Varying a minibinder against a bacterial DUF4259 domain-containing protein

The surface covered by this binder was a patch of helices and neighbouring loops on a bacterial DUF4259 domain-containing protein. It was rich in glutamate and aspartate, with leucine, tryptophan and tyrosine lying among the acids.

The target had this sequence: MGTWGSGPFENDGAGDLLAGLREGDFVIDDFTSHADEEYLEADDAQAAIAYAEIVAVGRGIESASPHLDGIDAAAFCASLTPEQHAWILTTLERAIADSDTSELHELWAENGPEDLEEWRAPVARRLESLRALG

The 93-residue minibinder started as: SHELRKYFSRENLEYVLAVLGRFARFAVMIRGRKYGFSEARQREFYAEIGRLLPRAIERQGRRFAGQLRTRKDVREAQRAIRAEVRAELDALE

Folding the sequences together gives this model.
């Protein structure tokens, strides 16, 4: 899995996910069906973070991104079941919790507290903004 | 490779190598952002990681031999591998 920045779409996993959405392939259930309650692998965390950003754009919290060209973020939001929405929020929370249970957190933390916080803080803010909208 | 299978099952080795690939990308990306790596410098770091990883995998695999029963055990071994490689990369900076 490639990663080239700390943003929600700056990784290969997000790229694959977005390509699928453009073709109408809605694969979020592949992630929710594989949920591991004890350990969160980086690919699952990255997917949840990407989905959360699409939701933020679709709910009007965030400005559209060139990464989302060809994707109807509002339609994506409307298509989410309560279970899928809950999975996104829970997975963001797990992703930023600690390095013992989140692979993505550990990979960022190994490079020092500044790089970890650069990645972590926007994810935490997204989680809070989505929870505030209920 | 075949020799790494001495310490890891096929499934565990696949997992270990996947995580170490992510680690390599993070290590190069973070340092490249911090120090302004050219493409040539990035390739040098990837090449160095490629030289260090097999030695670290063998050393840590041997150290953890007989202790790799769960995925959690395997994660501890790969953390040790990453720590060893990271220390060597820090020395290059």
């Amino acid at each position: 899995m490639g990663t080239w920045g700390s943003g929600p779409f700056e990784n290969d996993g997000a790229g694959d996910l977005l390509a699928g959405l453009r073709e109408g392939d809605f694969v979020i259930d592949d992630f929710t069906s594989h949920a591991d309650e004890e350990y969160l692998e980086a690919d699952d965390a990255q997917a949840a973070i990407a989905y959360a950003e699409i939701v933020a754009v679709g709910r009007g919290i965030e400005s559209a991104s060139p990464h989302l060209d060809g994707i109807d973020a509002a339609a994506f939001c409307a298509s989410l079941t309560p279970e899928q929405h809950a999975w996104i929020l829970t997975t963001l929370e797990r992703a930023i919790a600690d390095s013992d249970t989140s692979e993505l957190h550990e990979l960022w933390a190994e490079n020092g507290p500044e790089d970890l916080e650069e990645w972590r803080a926007p994810v935490a803010r997204r989680l809070e903004s989505l929870r505030a909208l209920g | 490779s075949h020799e790494l299978r001495k310490y890891f099952s096929r499934e565990n080795l696949e997992y270990v190598l996947a995580v170490l690939g992510r680690f390599a990308r993070f290590a190069v990306m973070i340092r490249g952002r911090k120090y302004g790596f050219s493409e040539a410098r990035q390739r040098e770091f990837y090449a160095e990681i490629g030289r260090l990883l097999p030695r670290a995998i063998e050393r840590q695999g041997r150290r953890f031999a007989g202790q790799l029963r769960t995925r959690k055990d395997v994660r501890e071994a790969q953390r040790a591998i990453r720590a060893e490689v990271r220390a060597e990369l820090d020395a290059l900076e």

All the structures were modelled, and every statement about binding is a prediction drawn from those models rather than a measurement.

The binder met the target with its second and fourth helices. On the second, Phe26 lay against the target's Leu104, Leu107 and Trp108, while the fourth presented a row of arginines. Each step made one or two mutations in the parent sequence, meaning the best binder design up to that point.

We began with leucine in place of Arg82, which was predicted to weaken binding greatly. From the fourth helix, the arginine had formed salt bridges with the target's Glu106 and Glu110. Leucine is shorter and uncharged, and with it the binder could not be placed reliably on the target. Since nothing else changed, the likely lesson was that these glutamates needed a positive partner here. The parent sequence stayed.

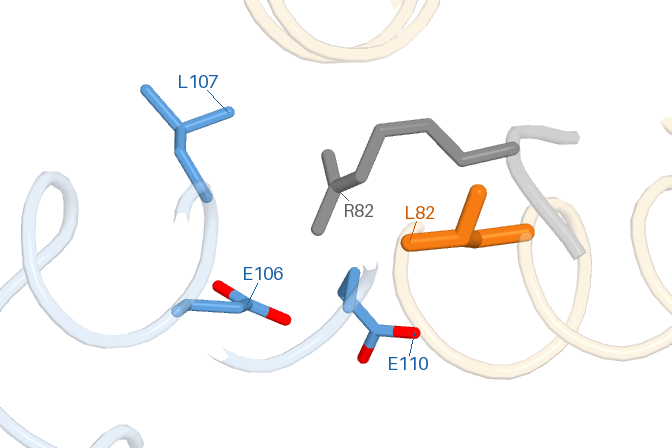
Leucine in place of Arg82 near the target's Glu106, Leu107 and Glu110, with the old side chain gray, the new one orange and target residues blue. Each close-up shows one of several predicted models, with close polar atoms joined by dashes; the text counts only contacts that most of the models share.

Next came isoleucine in place of Phe23 with lysine in place of Arg71, and the computed verdict was a large loss. Phe23, on the second helix, had only grazed the target's Leu107 and Glu110, while Arg71, on the fourth, had paired with the target's Glu41. The variant had no dependable bound arrangement. Both mutations preserved the broad chemistry, so shape or reach may have mattered, but their effects could not be separated.

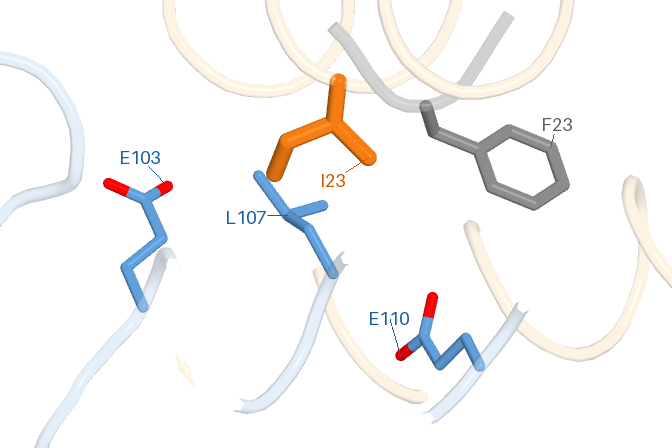
Isoleucine in place of Phe23, with the target's Glu103, Leu107 and Glu110.

With valine in place of both Phe26 and Arg82, the binder was expected to show far less affinity than the parent sequence. No convincing complex emerged. A small branched side chain probably could neither cover the target's Leu104, Leu107 and Trp108 as the ring had, nor replace the arginine's salt bridges. Either change might have been enough.

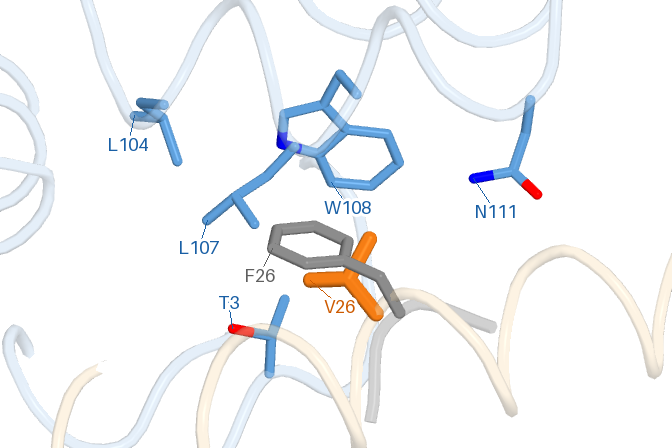
Valine in place of Phe26, with the target's Leu104, Leu107 and Trp108.

Valine in place of Glu93 was predicted to improve binding, and it entered the parent sequence. Neither residue, at the very end of the binder, kept any steady contact with the target, although elsewhere the binder's Arg31 gained a hydrogen bond to the target's Asn111. Shedding a negative charge may have helped against an acidic partner, but the local contacts offered no explanation.

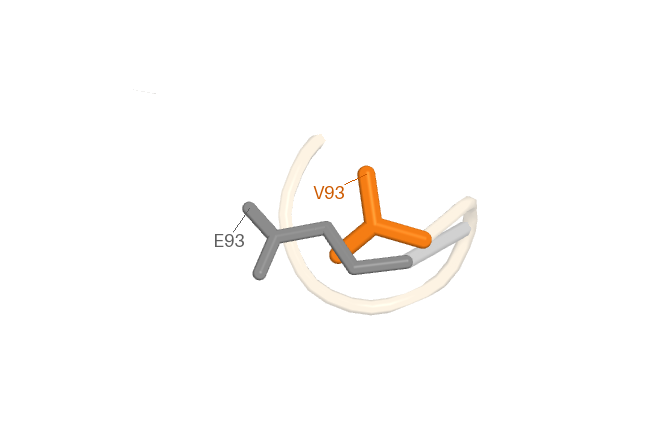
Valine in place of Glu93, with no target residue near enough to draw.

For valine in place of Phe23 with lysine in place of Arg79, the predicted verdict was a heavy loss. Arg79, on the fourth helix, had rested against the target's Glu106 and formed a salt bridge with it, whereas Phe23 had made only glancing contact. The variant's position on the target was uncertain. Lysine keeps the charge but lacks arginine's broad hydrogen-bonding group, which may have mattered, as may the missing ring.

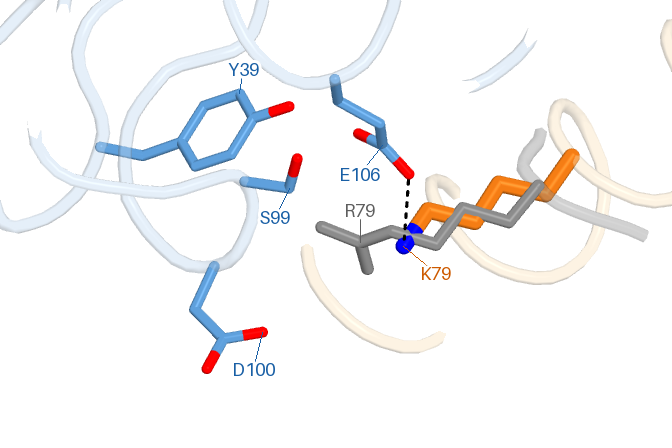
Lysine in place of Arg79, with the target's Tyr39, Ser99, Asp100 and Glu106.

With tryptophan in place of Arg75 and asparagine in place of Arg79, modelled affinity fell far below that of the parent sequence. These arginines, a helical turn apart, had engaged the target's Tyr39 and Glu106 respectively. Tryptophan can in principle stack on tyrosine, but there was no trustworthy complex in which to look for that, and neutral asparagine cannot form a salt bridge.

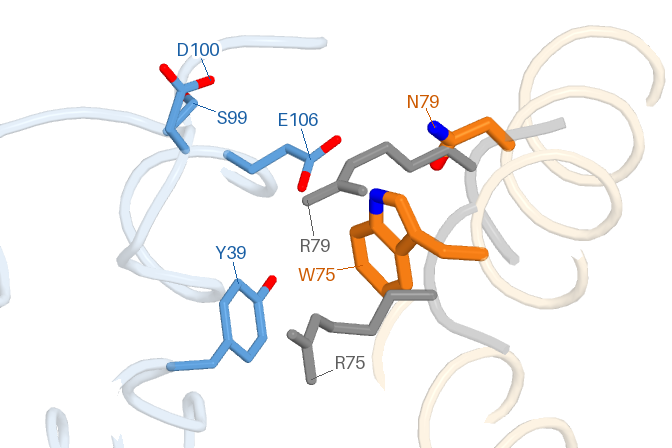
Asparagine in place of Arg79 and tryptophan in place of Arg75, near the target's Tyr39 and Glu106.

Alanine in place of Val19 with valine in place of Ile30 improved predicted binding, and both were carried forward. Each trimmed a side chain on the second helix. Ala19 only brushed the target's Glu103, where valine had packed, and Val30 kept the target's Trp108 and Asn111 but let go of Asp115. Elsewhere, binder residues Arg22 and Arg71 lost their salt bridges to the target's Asp43 and Glu41, and Arg31 lost its hydrogen bond. The contacts therefore did not explain the gain.

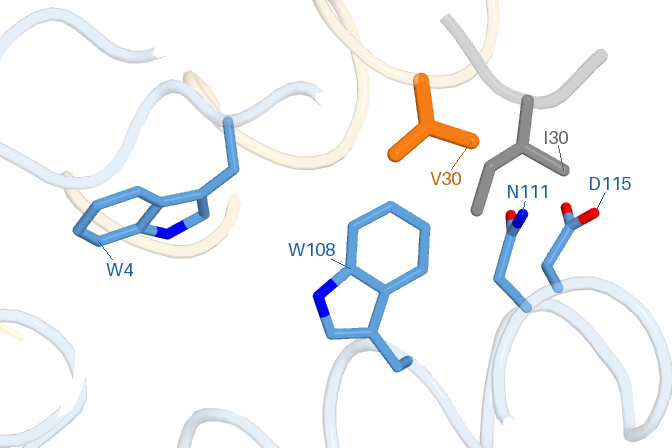
Valine in place of Ile30, with the target's Trp4, Trp108, Asn111 and Asp115.

The next step put isoleucine in place of Ala19 and valine in place of Arg82, and the computed result was a large loss. Ile19 restored packing against the target's Glu103, but Val82 scarcely reached the target's Glu110. The salt bridges from position 82 vanished, as did the one from the binder's Arg86 to that glutamate. This fitted a need for arginine at 82, although the bulkier residue at 19 may have contributed.

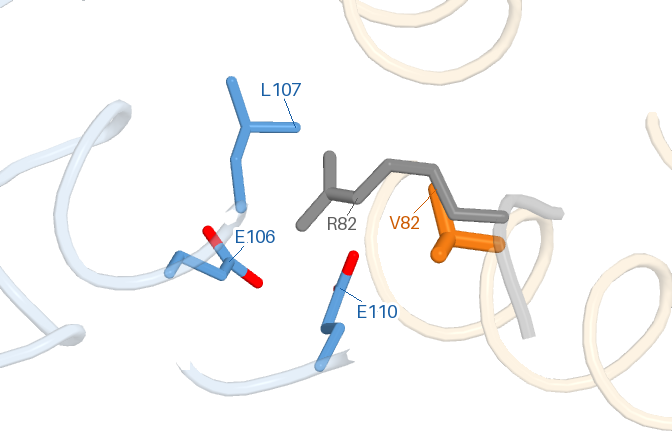
Valine in place of Arg82, with the target's Glu106, Leu107 and Glu110.

Given tyrosine in place of Met29 and leucine in place of Arg82, the binder was expected to lose much of its affinity. On the second helix, Tyr29 kept methionine's contacts with the target's Trp4 and Gly5 but not Trp108, and Leu82 made no lasting contact. That leucine had already been costly alone, so we learned little about the tyrosine.

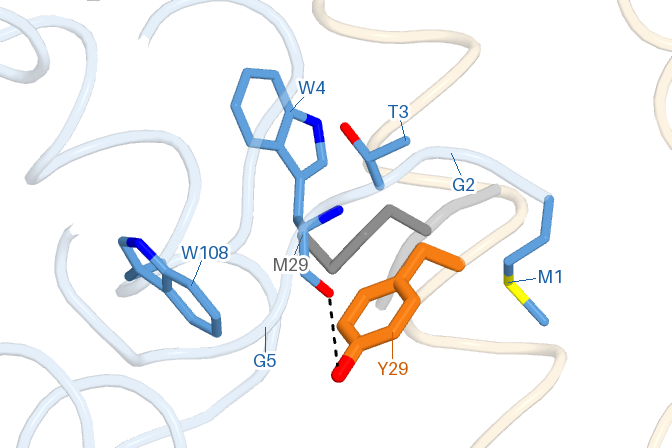
Tyrosine in place of Met29, with the target's Trp4, Gly5 and Trp108.

Glutamate in place of Arg22 was predicted to weaken binding. In the parent sequence, this second-helix arginine formed salt bridges with the target's Glu41 and Glu103. The glutamate found some packing on the target's Leu107, but gave up those pairings and sat close to the target's Asp43. Exchanging attraction for repulsion was the probable cause.

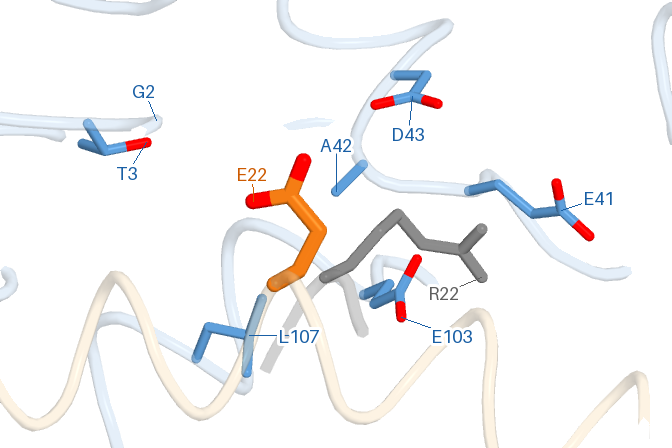
Glutamate in place of Arg22, with the target's Glu41, Asp43, Glu103 and Leu107.

Then came alanine in place of Arg75 with glutamate in place of Arg79, and the modelled verdict was a severe loss. Neither new residue held on to the target, where the arginines had engaged its Tyr39 and Glu106. The whole binder shifted, and its Arg82 also lost the salt bridge to that glutamate. Together, the two arginines had perhaps helped keep the fourth helix seated.

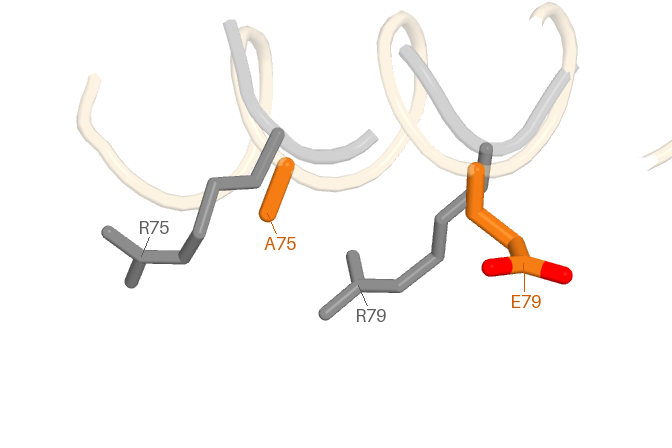
Glutamate in place of Arg79 and alanine in place of Arg75, with the old binder laid onto the new pose and no target residue close enough to draw.

With phenylalanine in place of Tyr46 and asparagine in place of Arg75, expected affinity dropped below that of the parent sequence. Position 46, on the binder's third helix, had no stable target contact before or after. Asn75 only skimmed the target's Tyr39, against which arginine had lain. The shorter reach was a plausible cause, though an indirect effect of Phe46 remained possible.

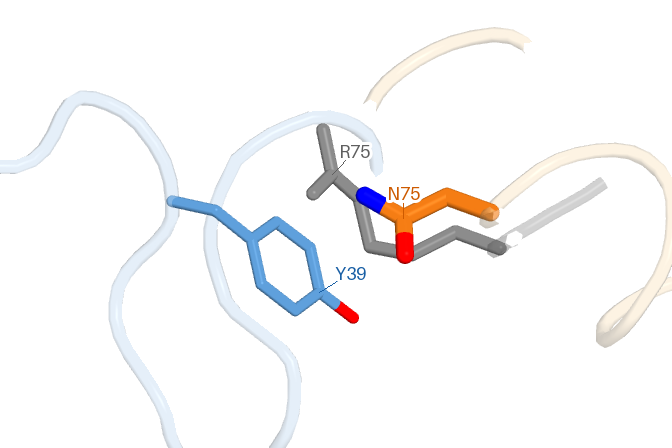
Asparagine in place of Arg75, with the target's Tyr39.

Methionine in place of Leu20 with glutamine in place of Arg33 was computed to strengthen binding, and both second-helix mutations joined the parent sequence. Position 20 had no persistent target contact in either form. Gln33 gave up a salt bridge to the target's Glu118 for a faint touch on its Glu10, and the binder's Val30 left the target's Asn111. These contacts did not account for the improvement, but they suggested that some salt bridges were dispensable.

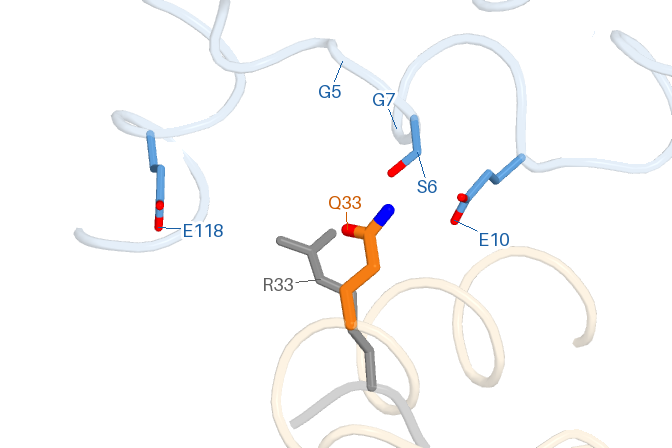
Glutamine in place of Arg33, with the target's Glu10 and Glu118.

For tryptophan in place of Phe26 with isoleucine in place of Arg75, the prediction was a large loss. The bigger ring kept the target's Leu107 and Trp108 but traded its Leu104 for the polar Asn111. Meanwhile, Ile75 lost the contact with the target's Tyr39. A poorer hydrophobic fit, the missing arginine or both could have been responsible.

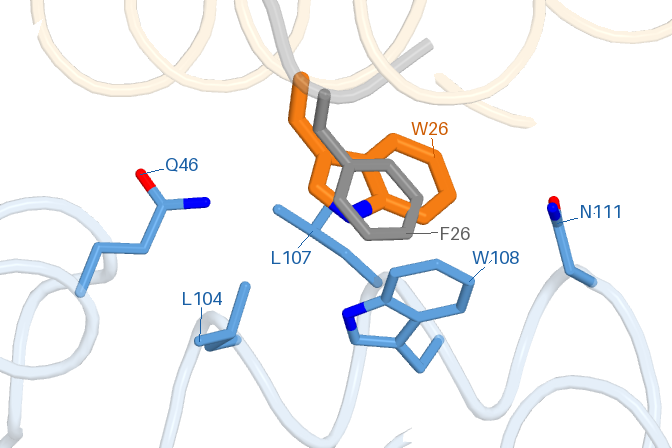
Tryptophan in place of Phe26, with the target's Leu104, Leu107, Trp108 and Asn111.

With histidine in place of Arg79, the binder was expected to have lower affinity than the parent sequence. Histidine packed against the target's Glu110 and hydrogen-bonded to it, but the salt bridge to the target's Glu106 was gone. This step isolated position 79, and suggested that a shorter, mostly neutral side chain could not make up for the charged pair.

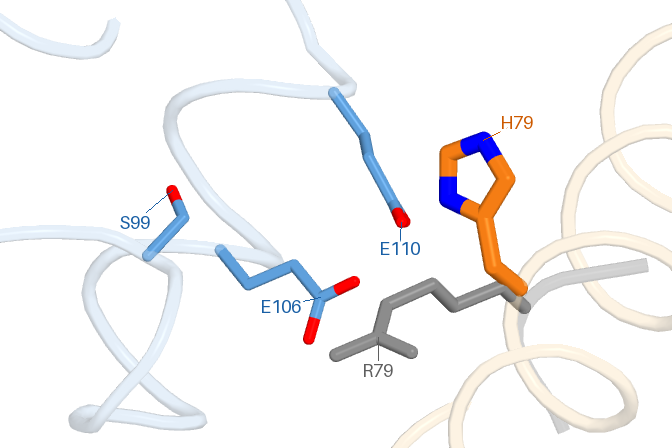
Histidine in place of Arg79, with the target's Ser99, Glu106 and Glu110.

Another step put leucine in place of Phe23 and aspartate in place of Arg79, and the computed verdict was a steep loss. The variant settled into no reliable position. Phe23 had merely brushed the target's Leu107, while aspartate would have brought a like charge toward the target's Glu106, arginine's former partner. Losing that pairing probably hurt, though the leucine's share was unknown.

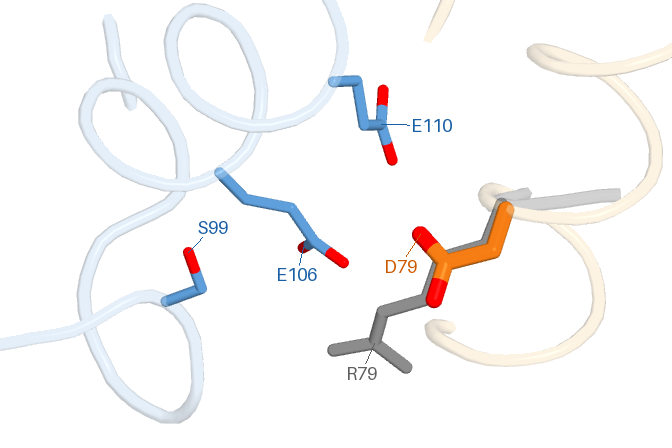
Aspartate in place of Arg79, with the variant laid onto the earlier design's pose beside the target's Ser99, Glu106 and Glu110.

With alanine in place of Val30 and methionine in place of Arg86, predicted affinity was about level with the parent sequence, which was retained. Ala30 still lay against the target's Trp108. Met86, on the fourth helix, kept the packing on the target's Glu110 without the salt bridge. New contacts may have compensated, since the binder's Lys34 paired with the target's Asp115 and the binder's Phe26 reached the target's Asn111.

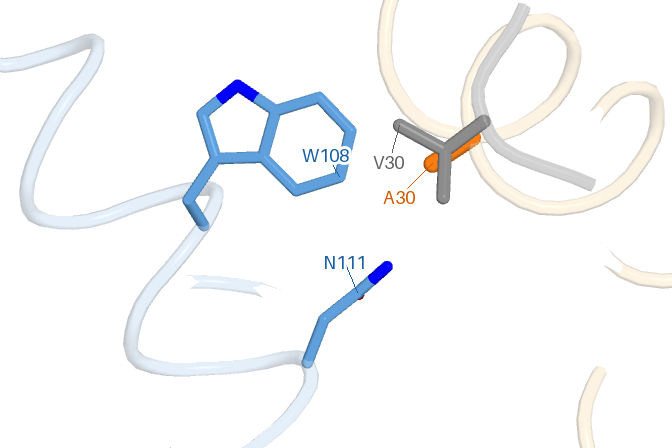
Alanine in place of Val30, with the target's Trp108 and Asn111.

The best design overall thus carried alanine in place of Val19, methionine in place of Leu20, valine in place of Ile30, glutamine in place of Arg33 and valine in place of Glu93. It was predicted to bind far better than the start, with a confidently modelled interface.

Its sequence was: SHELRKYFSRENLEYVLAAMGRFARFAVMVRGQKYGFSEARQREFYAEIGRLLPRAIERQGRRFAGQLRTRKDVREAQRAIRAEVRAELDALV

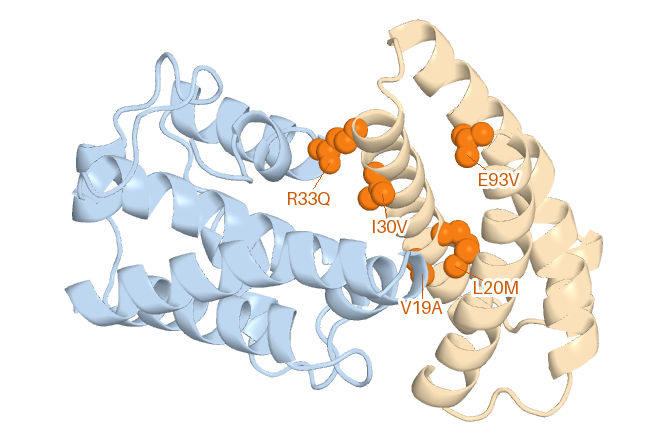
The whole final complex, with the target pale blue, the binder pale orange and side chains that differ from the start as orange spheres.

So what did this target want from a binder? The predictions favored long, positive side chains around a hydrophobic contact. The clearest cases, each tested alone, were Arg82 facing the target's Glu106 and Glu110, Arg79 facing its Glu106, and Arg22 facing its Glu41 and Glu103. They also favored keeping Phe26 on the target's Leu104, Leu107 and Trp108, and Arg75 along its Tyr39, although that evidence came only from paired mutations. The same caution applied to the binder's Phe23, which made little contact but was replaced only in variants that fared badly.

There was more freedom elsewhere on the binder. In paired mutations, the predictions accepted small hydrophobic residues at 19 and 30 and neutral ones at 33 and 86, and they favored valine over glutamate at 93 on its own. What they argued against was an acid facing the target's acids, a shorter or uncharged substitute for the arginines at 75, 79 and 82, and, less certainly, a smaller or larger side chain than phenylalanine at 26.